Designing a minibinder against a Sphingobacterium DUF4178 protein

The target is a DUF4178 domain-containing protein from Sphingobacterium, and the sequence used here may be a single domain of it.

Target sequence: MELKVYDEDGIFAIVNNDTYRSFVHEDWSLEQLQSHFAREMNRLHCIVWKVSDEGGDWLLRVVGEPSSQKSYKEFKRQIKVTNGRIYFVNYTDLTMAAQFDDETLPLRQQADWYMNLDNGYYEIEVRQMFDPEEYADEQVIEIIPKMKAEASYIETDNIVGWND

The binder starts as a 71-residue minibinder.

Starting sequence: MSERVFYAIAYLNRLQRLAEELKRGPTPELRANFEDTLRKLRNVAEESRLDGYRVTVYFEGDDPVIRIERL

Co-folded model of the target and the binder:
Amino acid sequence: MELKVYDEDGIFAIVNNDTYRSFVHEDWSLEQLQSHFAREMNRLHCIVWKVSDEGGDWLLRVVGEPSSQKSYKEFKRQIKVTNGRIYFVNYTDLTMAAQFDDETLPLRQQADWYMNLDNGYYEIEVRQMFDPEEYADEQVIEIIPKMKAEASYIETDNIVGWND
Amino acid sequence: MSERVFYAIAYLNRLQRLAEELKRGPTPELRANFEDTLRKLRNVAEESRLDGYRVTVYFEGDDPVIRIERL
């Protein structure tokens, strides 16, 4: 499965729309937002990561196994699926939803950005197949979901890759 | 980069959704949410001049719309 997605700030996310709590504060600060993402990731409600320093257009490739191509960078994080699907969300819509207590994800413009998964715990491998500073015909991000028998908690204090 | 313009579009999308809900069943809560979102859209639209854009907010009937012009 392939999806063409974009973000203007170079930050992207995978979200369980049943469990992720969107609201942070009507006048949120970056520190409040990053702390919120970390707490929600630690609860297996979302996975939030930095793709690049600037925005981009990316091709999400959802596959059962990683390709044989060497990635530029990669990570694994866990998420729980509770309603047969999981959503891809960009930073703009994360921040839009963060300021309104009546908003839930997905927002209207991201409603088609999802993958269907059976309910359960997943380890999602994210493989960025491009260096943002180099030319590529297509900026591919491989998404590899693997169901797990039980949760394996990884505590984090910020989004993935923020200090890289 | 047109970060403020991108947020103006996002606020407009929310405002259009609220406008549709108001047509189906107005409530004080929906009206308050609509007015709050409209205020935020107008604020970011005014600030878009800092990014070199003029964003004009207006209505076509009951439907909120924007016009975006590069300065």

The site on the target includes a helical stretch carrying Tyr91, Thr92, Asp93, Thr95, Met96 and Gln99. Around it lie acidic loops: Glu8 and Asp9, the segment from His25 to Ser29, and the one from Phe100 to Glu103. All structures and outcomes here come from computation, and none is measured. Each variant is made from, and compared with, the best design so far, called the baseline. Edited residues belong to the binder, and the partners they touch belong to the target.

1. What does F6R do in helix 1, where Phe6 rests against the target's Glu8 and Thr92? It is predicted to be neutral, and the baseline stays. Arg6 keeps Glu8, lets go of Thr92 and forms a salt bridge with Asp9. The new charge pair may simply offset the lost packing.

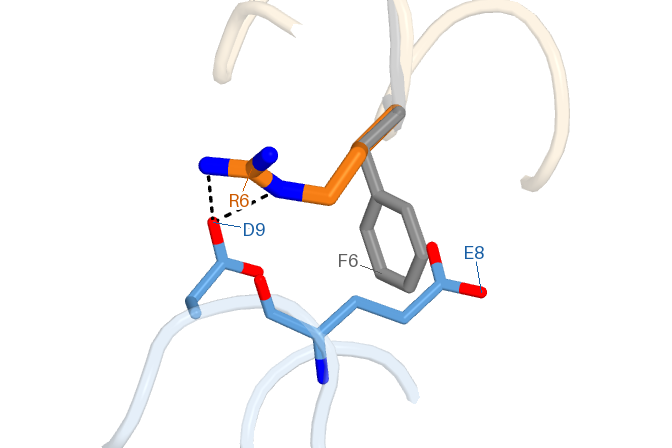
F6R is shown near the target's Glu8 and Asp9, with the old side chain gray, the new one orange and target residues blue. Each close-up shows one of several predicted models, with close polar atoms joined by dashes; the description keeps to bonds found in a majority of the models.

2. How does the binder respond to E3Q, R14K, D36E and K40N together? In helix 1, Glu3 lies near the like charge of Asp9, while Arg14 meets Phe100 and forms salt bridges with Asp102 and Glu103. In helix 2, Asp36 grazes Phe100 and Lys40 leans on it. Computed binding is about unchanged, so the edits are dropped. The binder docks differently, with Lys14 just reaching Asp9 and the other edited residues making no lasting contact. The tie therefore says little about what these residues do in the original arrangement.

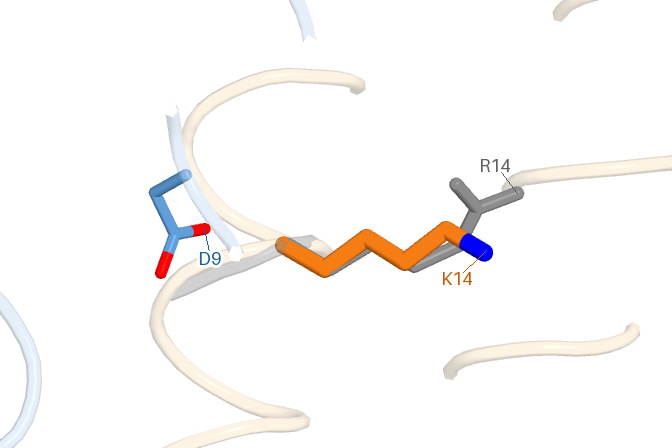
R14K is shown with the target's Asp9.

3. What follows from M1H, A10F and N13R? Met1, at the start of the chain, brushes Glu8; in helix 1, Ala10 sits against Met96 and Asn13 lightly touches Gln109. The result is a predicted loss, and the baseline holds. The variant cannot be placed reliably on the target. A rigid ring at position 10 might crowd Met96, but the three edits cannot be separated.

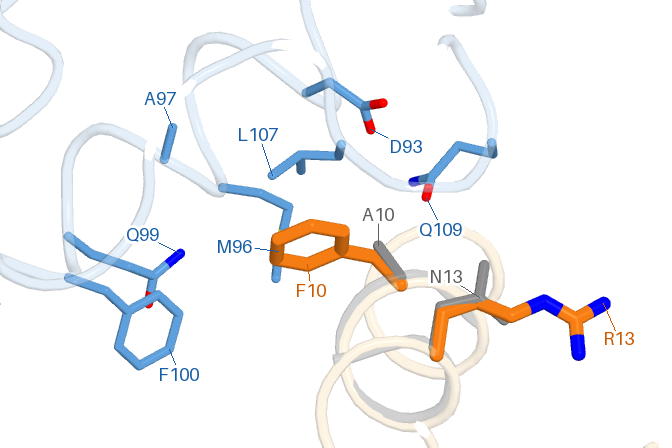
A10F and N13R are overlaid on the baseline complex, near target residues including Asp93, Met96, Phe100 and Gln109.

4. Does Q16Y matter, given that Gln16 in helix 1 has no regular partner on the target? Computed binding hardly moves, and the edit is not kept. Tyr16 finds no partner either, so the ring probably lies outside the interface.

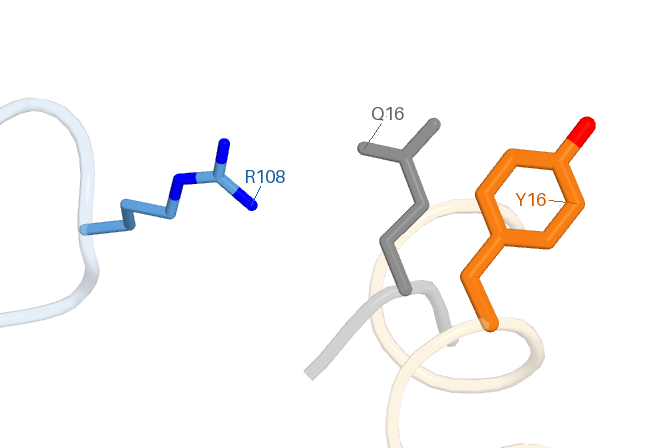
Q16Y is shown with the target's Arg108.

5. What about R14K alone, at the arginine that touches Phe100 and pairs with Asp102 and Glu103? This edit is predicted to be deleterious, so Arg14 stays. The binder's placement becomes uncertain. Lysine keeps the charge but lacks the broad, flat guanidinium group, which likely helps span neighboring carboxylates beside an aromatic ring. Variant 2 tolerates the same edit, but with other changes and a different docking.

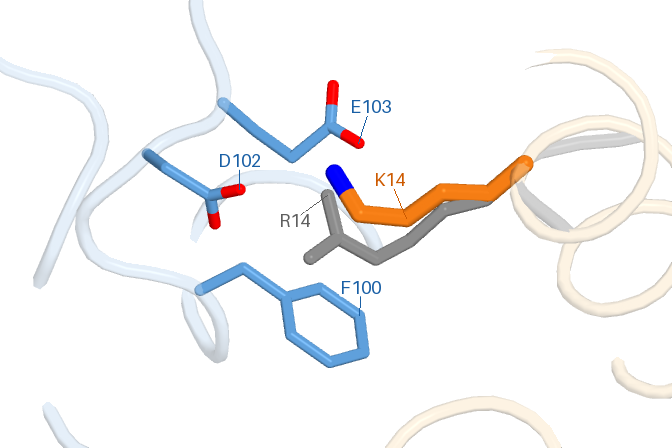
R14K is overlaid on the baseline complex beside the target's Phe100, Asp102 and Glu103.

6. How do F6K, Y11T, N13L and R17K fare, all in helix 1? Phe6 touches Glu8 and Thr92, and Tyr11 lies against Met96, Gln99 and Phe100, hydrogen-bonding to Gln99. Asn13 skims Gln109, and Arg17 pairs with Glu103. Computed binding goes down, and the baseline is retained. No dependable docking emerges. Shrinking Tyr11 plausibly uncovers a hydrophobic patch, though any of the edits could contribute.

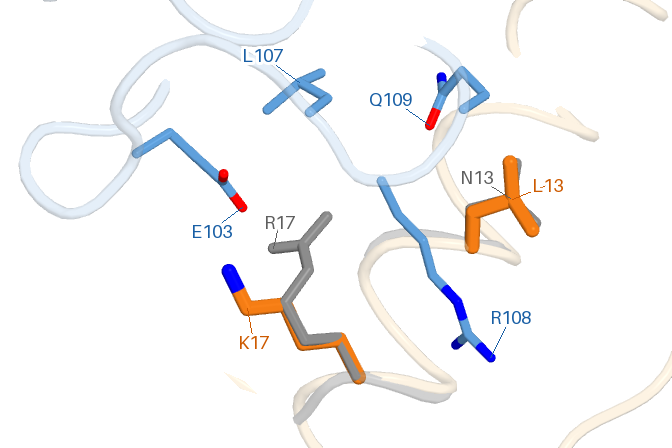
R17K and N13L are overlaid on the baseline complex near the target's Glu103, Leu107, Arg108 and Gln109.

7. What happens with F6H, V44I and E47Q? Phe6 contacts Glu8 and Thr92, whereas Val44 and Glu47 in helix 2 have no consistent partners. This is a predicted gain, and the variant becomes the baseline. His6 nestles against Glu8 and Asp9 and hydrogen-bonds to Asp9, while Ile44 and Gln47 still make no lasting contact. The binder shifts: its Glu3 now touches and hydrogen-bonds to the target's Tyr91, and its Tyr7 leaves Thr92 and gains Trp28. A polar ring may suit this acidic loop, but Arg6 also reached Asp9 without benefit, and the credit belongs to the set.

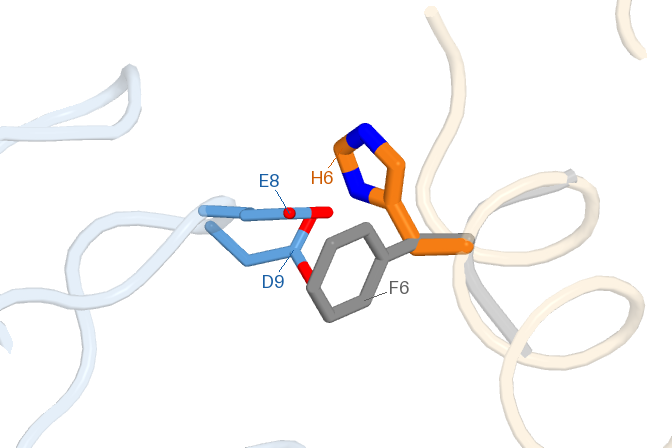
F6H is shown with the target's Glu8 and Asp9.

8. What is the effect of K40M, where Lys40 in helix 2 lies along Phe100 and hydrogen-bonds to the backbone of Gln99? The predicted loss is large, so lysine remains. The model no longer settles on a position for the binder. Methionine offers a similarly long chain but neither a charge nor a hydrogen-bond donor, suggesting that the amino group matters in this docking arrangement.

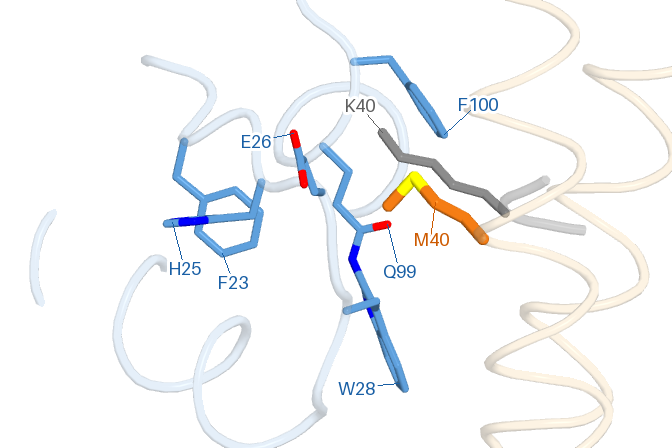
K40M is shown among target residues including Glu26, Trp28, Gln99 and Phe100.

9. Where do H6Y, Y11Q, R17G and R39L lead? His6 engages Glu8 and Asp9, and Tyr11 covers Met96 and Phe100. Arg17 forms a salt bridge with Glu103, as Arg39 in helix 2 does with Glu26 and Asp27. Computed binding falls sharply, and the edits are discarded. The docking is too uncertain to read contacts from. Removing positive charges opposite acidic loops is a likely cost, as are losing the ring at position 11 and putting flexible glycine in a helix.

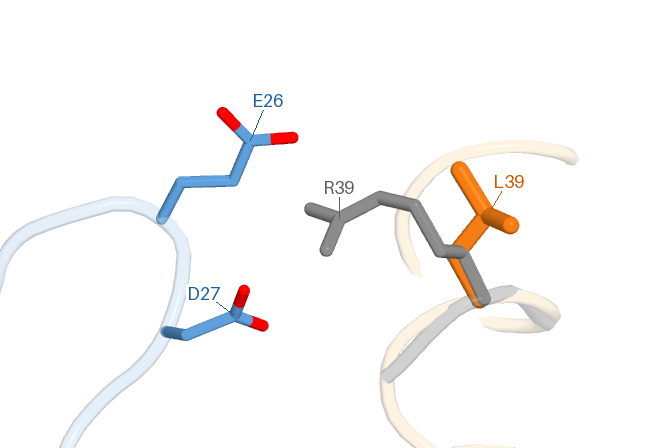
R39L is overlaid on the baseline complex beside the target's Glu26 and Asp27.

10. What comes of Y7L, T37K and R39Y? Tyr7 in helix 1 contacts Trp28, Tyr91 and Thr95, with a hydrogen bond to Tyr91. Thr37 in helix 2 touches Phe100, and Arg39 pairs with Glu26 and Asp27. The combination is predicted to be strongly deleterious, leaving the baseline in place. No trustworthy complex results. Lysine may fit poorly against Phe100, and tyrosine cannot replace Arg39's charge, but the effect of each edit, including Y7L, is unresolved.

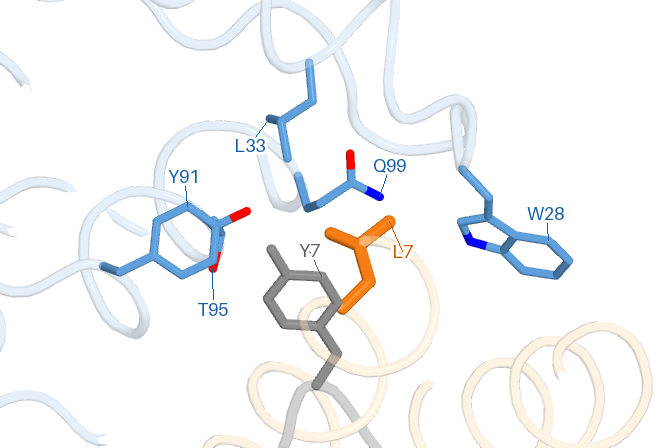
Y7L is shown with the target's Trp28, Leu33, Tyr91, Thr95 and Gln99.

11. How does the design take H6I, Y11L, D36P and K40R? His6 hydrogen-bonds to Asp9, Tyr11 covers Met96 and Phe100, Asp36 grazes Phe100, and Lys40 touches Phe100 and the Gln99 backbone. A large predicted loss follows, and none of the edits is kept. Again the binder has no well-defined placement. Proline could distort helix 2 and isoleucine cannot hydrogen-bond to Asp9, so this is no clean test of Leu11 or Arg40.

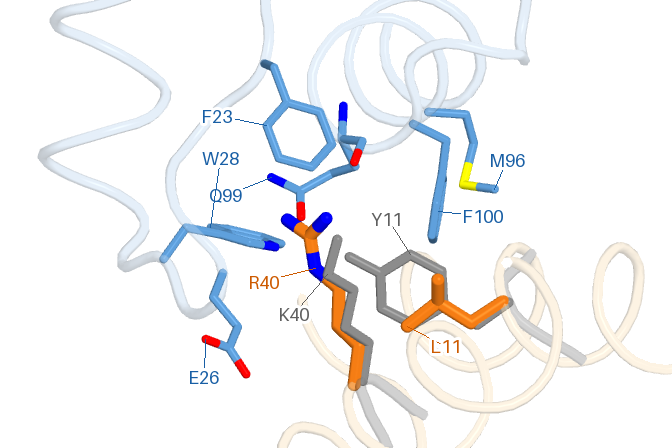
K40R and Y11L are overlaid on the baseline complex near target residues including Trp28, Met96, Gln99 and Phe100.

12. What does Y7I do by itself, replacing the ring that touches Trp28, Tyr91 and Thr95 and hydrogen-bonds to Tyr91? Computed binding goes up markedly, making this the new baseline. Ile7 keeps only the contact with Thr95, while the binder's Glu3 gains a backbone hydrogen bond with the target's Asp9. The contacts alone do not explain so large a change. A compact, branched side chain may let helix 1 sit more comfortably; the similar leucine in variant 10 came with other edits that could mask such a benefit.

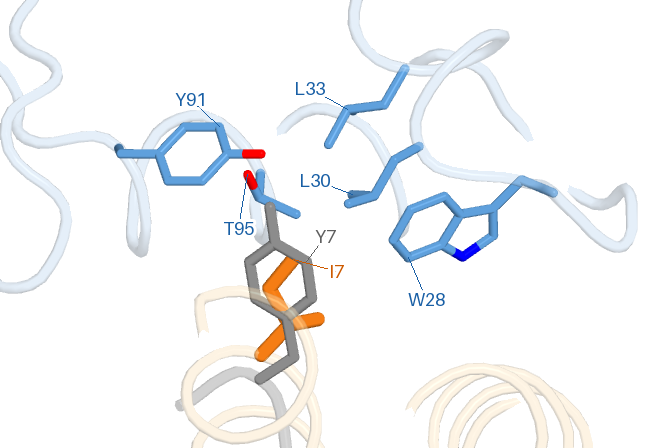
Y7I is shown with the target's Trp28, Leu30, Leu33, Tyr91 and Thr95.

13. What results from A10R, Y11F, L12A and N33R? Ala10 touches Met96, and Tyr11 now meets Trp28, Met96, Gln99 and Phe100, hydrogen-bonding to Gln99. Leu12 in helix 1 has no regular partner, and Asn33 in helix 2 just reaches Asp102. The set is predicted to be beneficial and is carried forward as the baseline. Arg10 lies along Thr92 and Met96, hydrogen-bonds to Thr92 and forms a salt bridge with Asp93. Phe11 keeps the same neighbors without the hydrogen bond, Ala12 stays clear, and Arg33 pairs with Asp101 and Asp102. Added charge pairing is a plausible cause, although no edit is isolated. Unlike the phenylalanine of variant 3, arginine at position 10 can bend toward an acid.

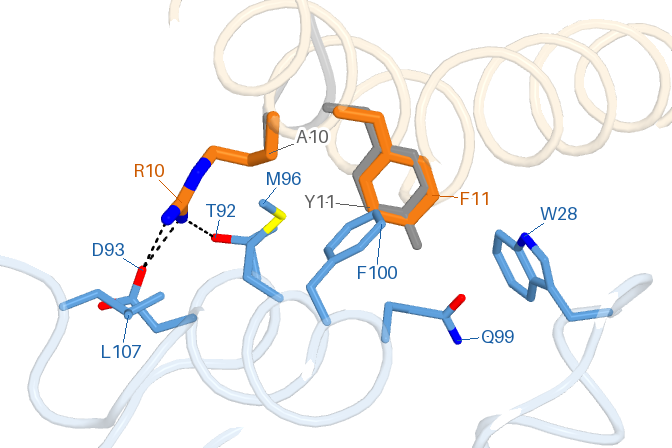
Y11F and A10R are shown among target residues including Trp28, Thr92, Asp93, Met96 and Phe100.

14. What do E3R, I7T, F11D and N43D bring? Glu3 touches Asp9, Leu30 and Tyr91, with hydrogen bonds to Asp9 and Tyr91. Ile7 now contacts Trp28, Tyr91 and Thr95, Phe11 meets Trp28, Met96, Gln99 and Phe100, and Asn43 in helix 2 brushes Asp27 and Trp28. They bring a steep predicted loss, and the baseline stands. The binder docks another way, with none of the new residues holding a contact. Polar replacements at positions 7 and 11 probably undo the hydrophobic center, and the added aspartates may be repelled by this acidic site.

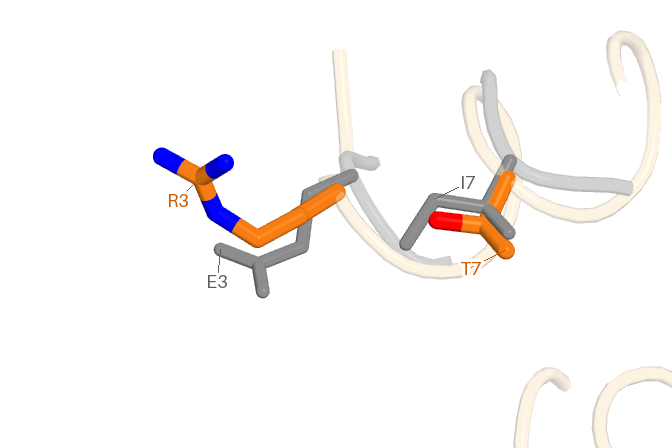
E3R and I7T are shown, with no target residue close enough to be drawn.

15. How about R4I, T37M, R39D and K40Y? Arg4 in helix 1 rests on Leu30, and Thr37 on Phe100. Arg39 touches Glu26 and hydrogen-bonds to its backbone, while Lys40 contacts Trp28, Phe100 and the Gln99 backbone. Computed binding drops a long way, so the variant is set aside. The binder moves to a different arrangement in which all the edited positions lack stable partners. Reversing the charge beside Glu26 and losing Lys40's amino group are likely contributors, the latter in keeping with variant 8.

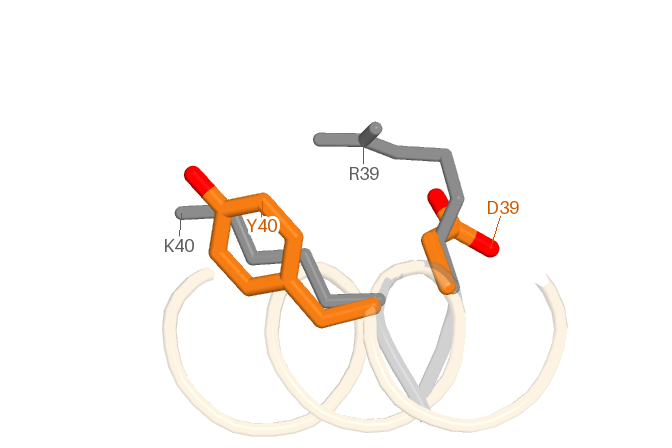
K40Y and R39D are shown, with no target residue near enough to appear.

16. What is the response to E3Q, K40S and Q47K? Glu3 engages Asp9, Leu30 and Tyr91, and Lys40 engages Trp28, Phe100 and the Gln99 backbone. Gln47 now touches Ser29 and hydrogen-bonds to the backbone of Trp28. These edits are predicted to be highly deleterious and are not adopted. The docking changes, and none of the replacements keeps a partner. Serine is probably too short to stand in for Lys40, though the other edits also disturb hydrogen-bonding positions.

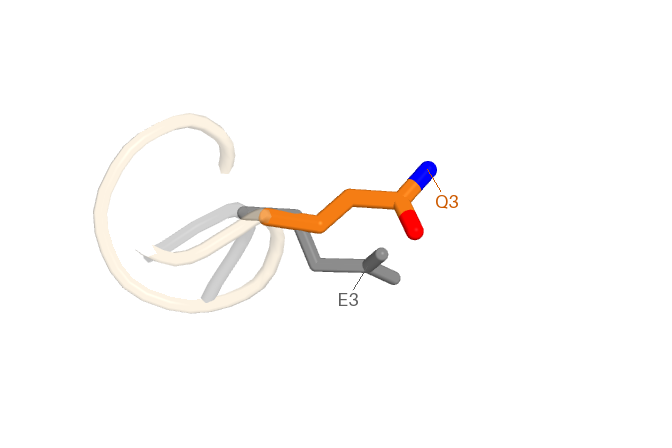
E3Q is shown, with no target residue within drawing range.

The best design overall is variant 13, which carries F6H, Y7I, A10R, Y11F, L12A, N33R, V44I and E47Q. Its predicted binding is far better than that of the start, and its interface is modelled with confidence.

Final sequence: MSERVHIAIRFANRLQRLAEELKRGPTPELRARFEDTLRKLRNIAEQSRLDGYRVTVYFEGDDPVIRIERL

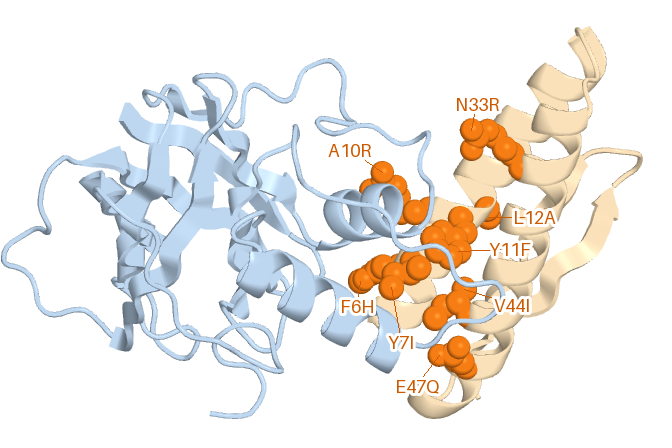
The whole final complex has the target in pale blue and the binder in pale orange, with side chains that differ from the start as orange spheres.

The predictions favor a hydrophobic center edged with positive charge. At the center, the binder places compact Ile7 against the target's Trp28, Tyr91 and Thr95, and aromatic Phe11 against Trp28, Met96 and Phe100. Its Thr37 and Ile44 add packing against Phe100 and Trp28, respectively. Around the edge, the binder's Arg10 pairs with Asp93, Arg14 with Asp102 and Glu103, Arg17 with Glu103, and Arg33 with Asp101 and Asp102. Hydrogen bonds link its Glu3 to Tyr91, its His6 to Asp9, and its Arg39, Lys40 and Gln47 to the target's backbone.

Single edits give the clearest guidance: in this docking arrangement, the predictions prefer isoleucine to tyrosine at binder position 7, arginine to lysine at 14, and lysine to methionine at 40. Combined edits suggest, less firmly, avoiding non-aromatic residues at position 11, the removal of Arg39, new acids facing the acidic loops, and proline or glycine within the helices.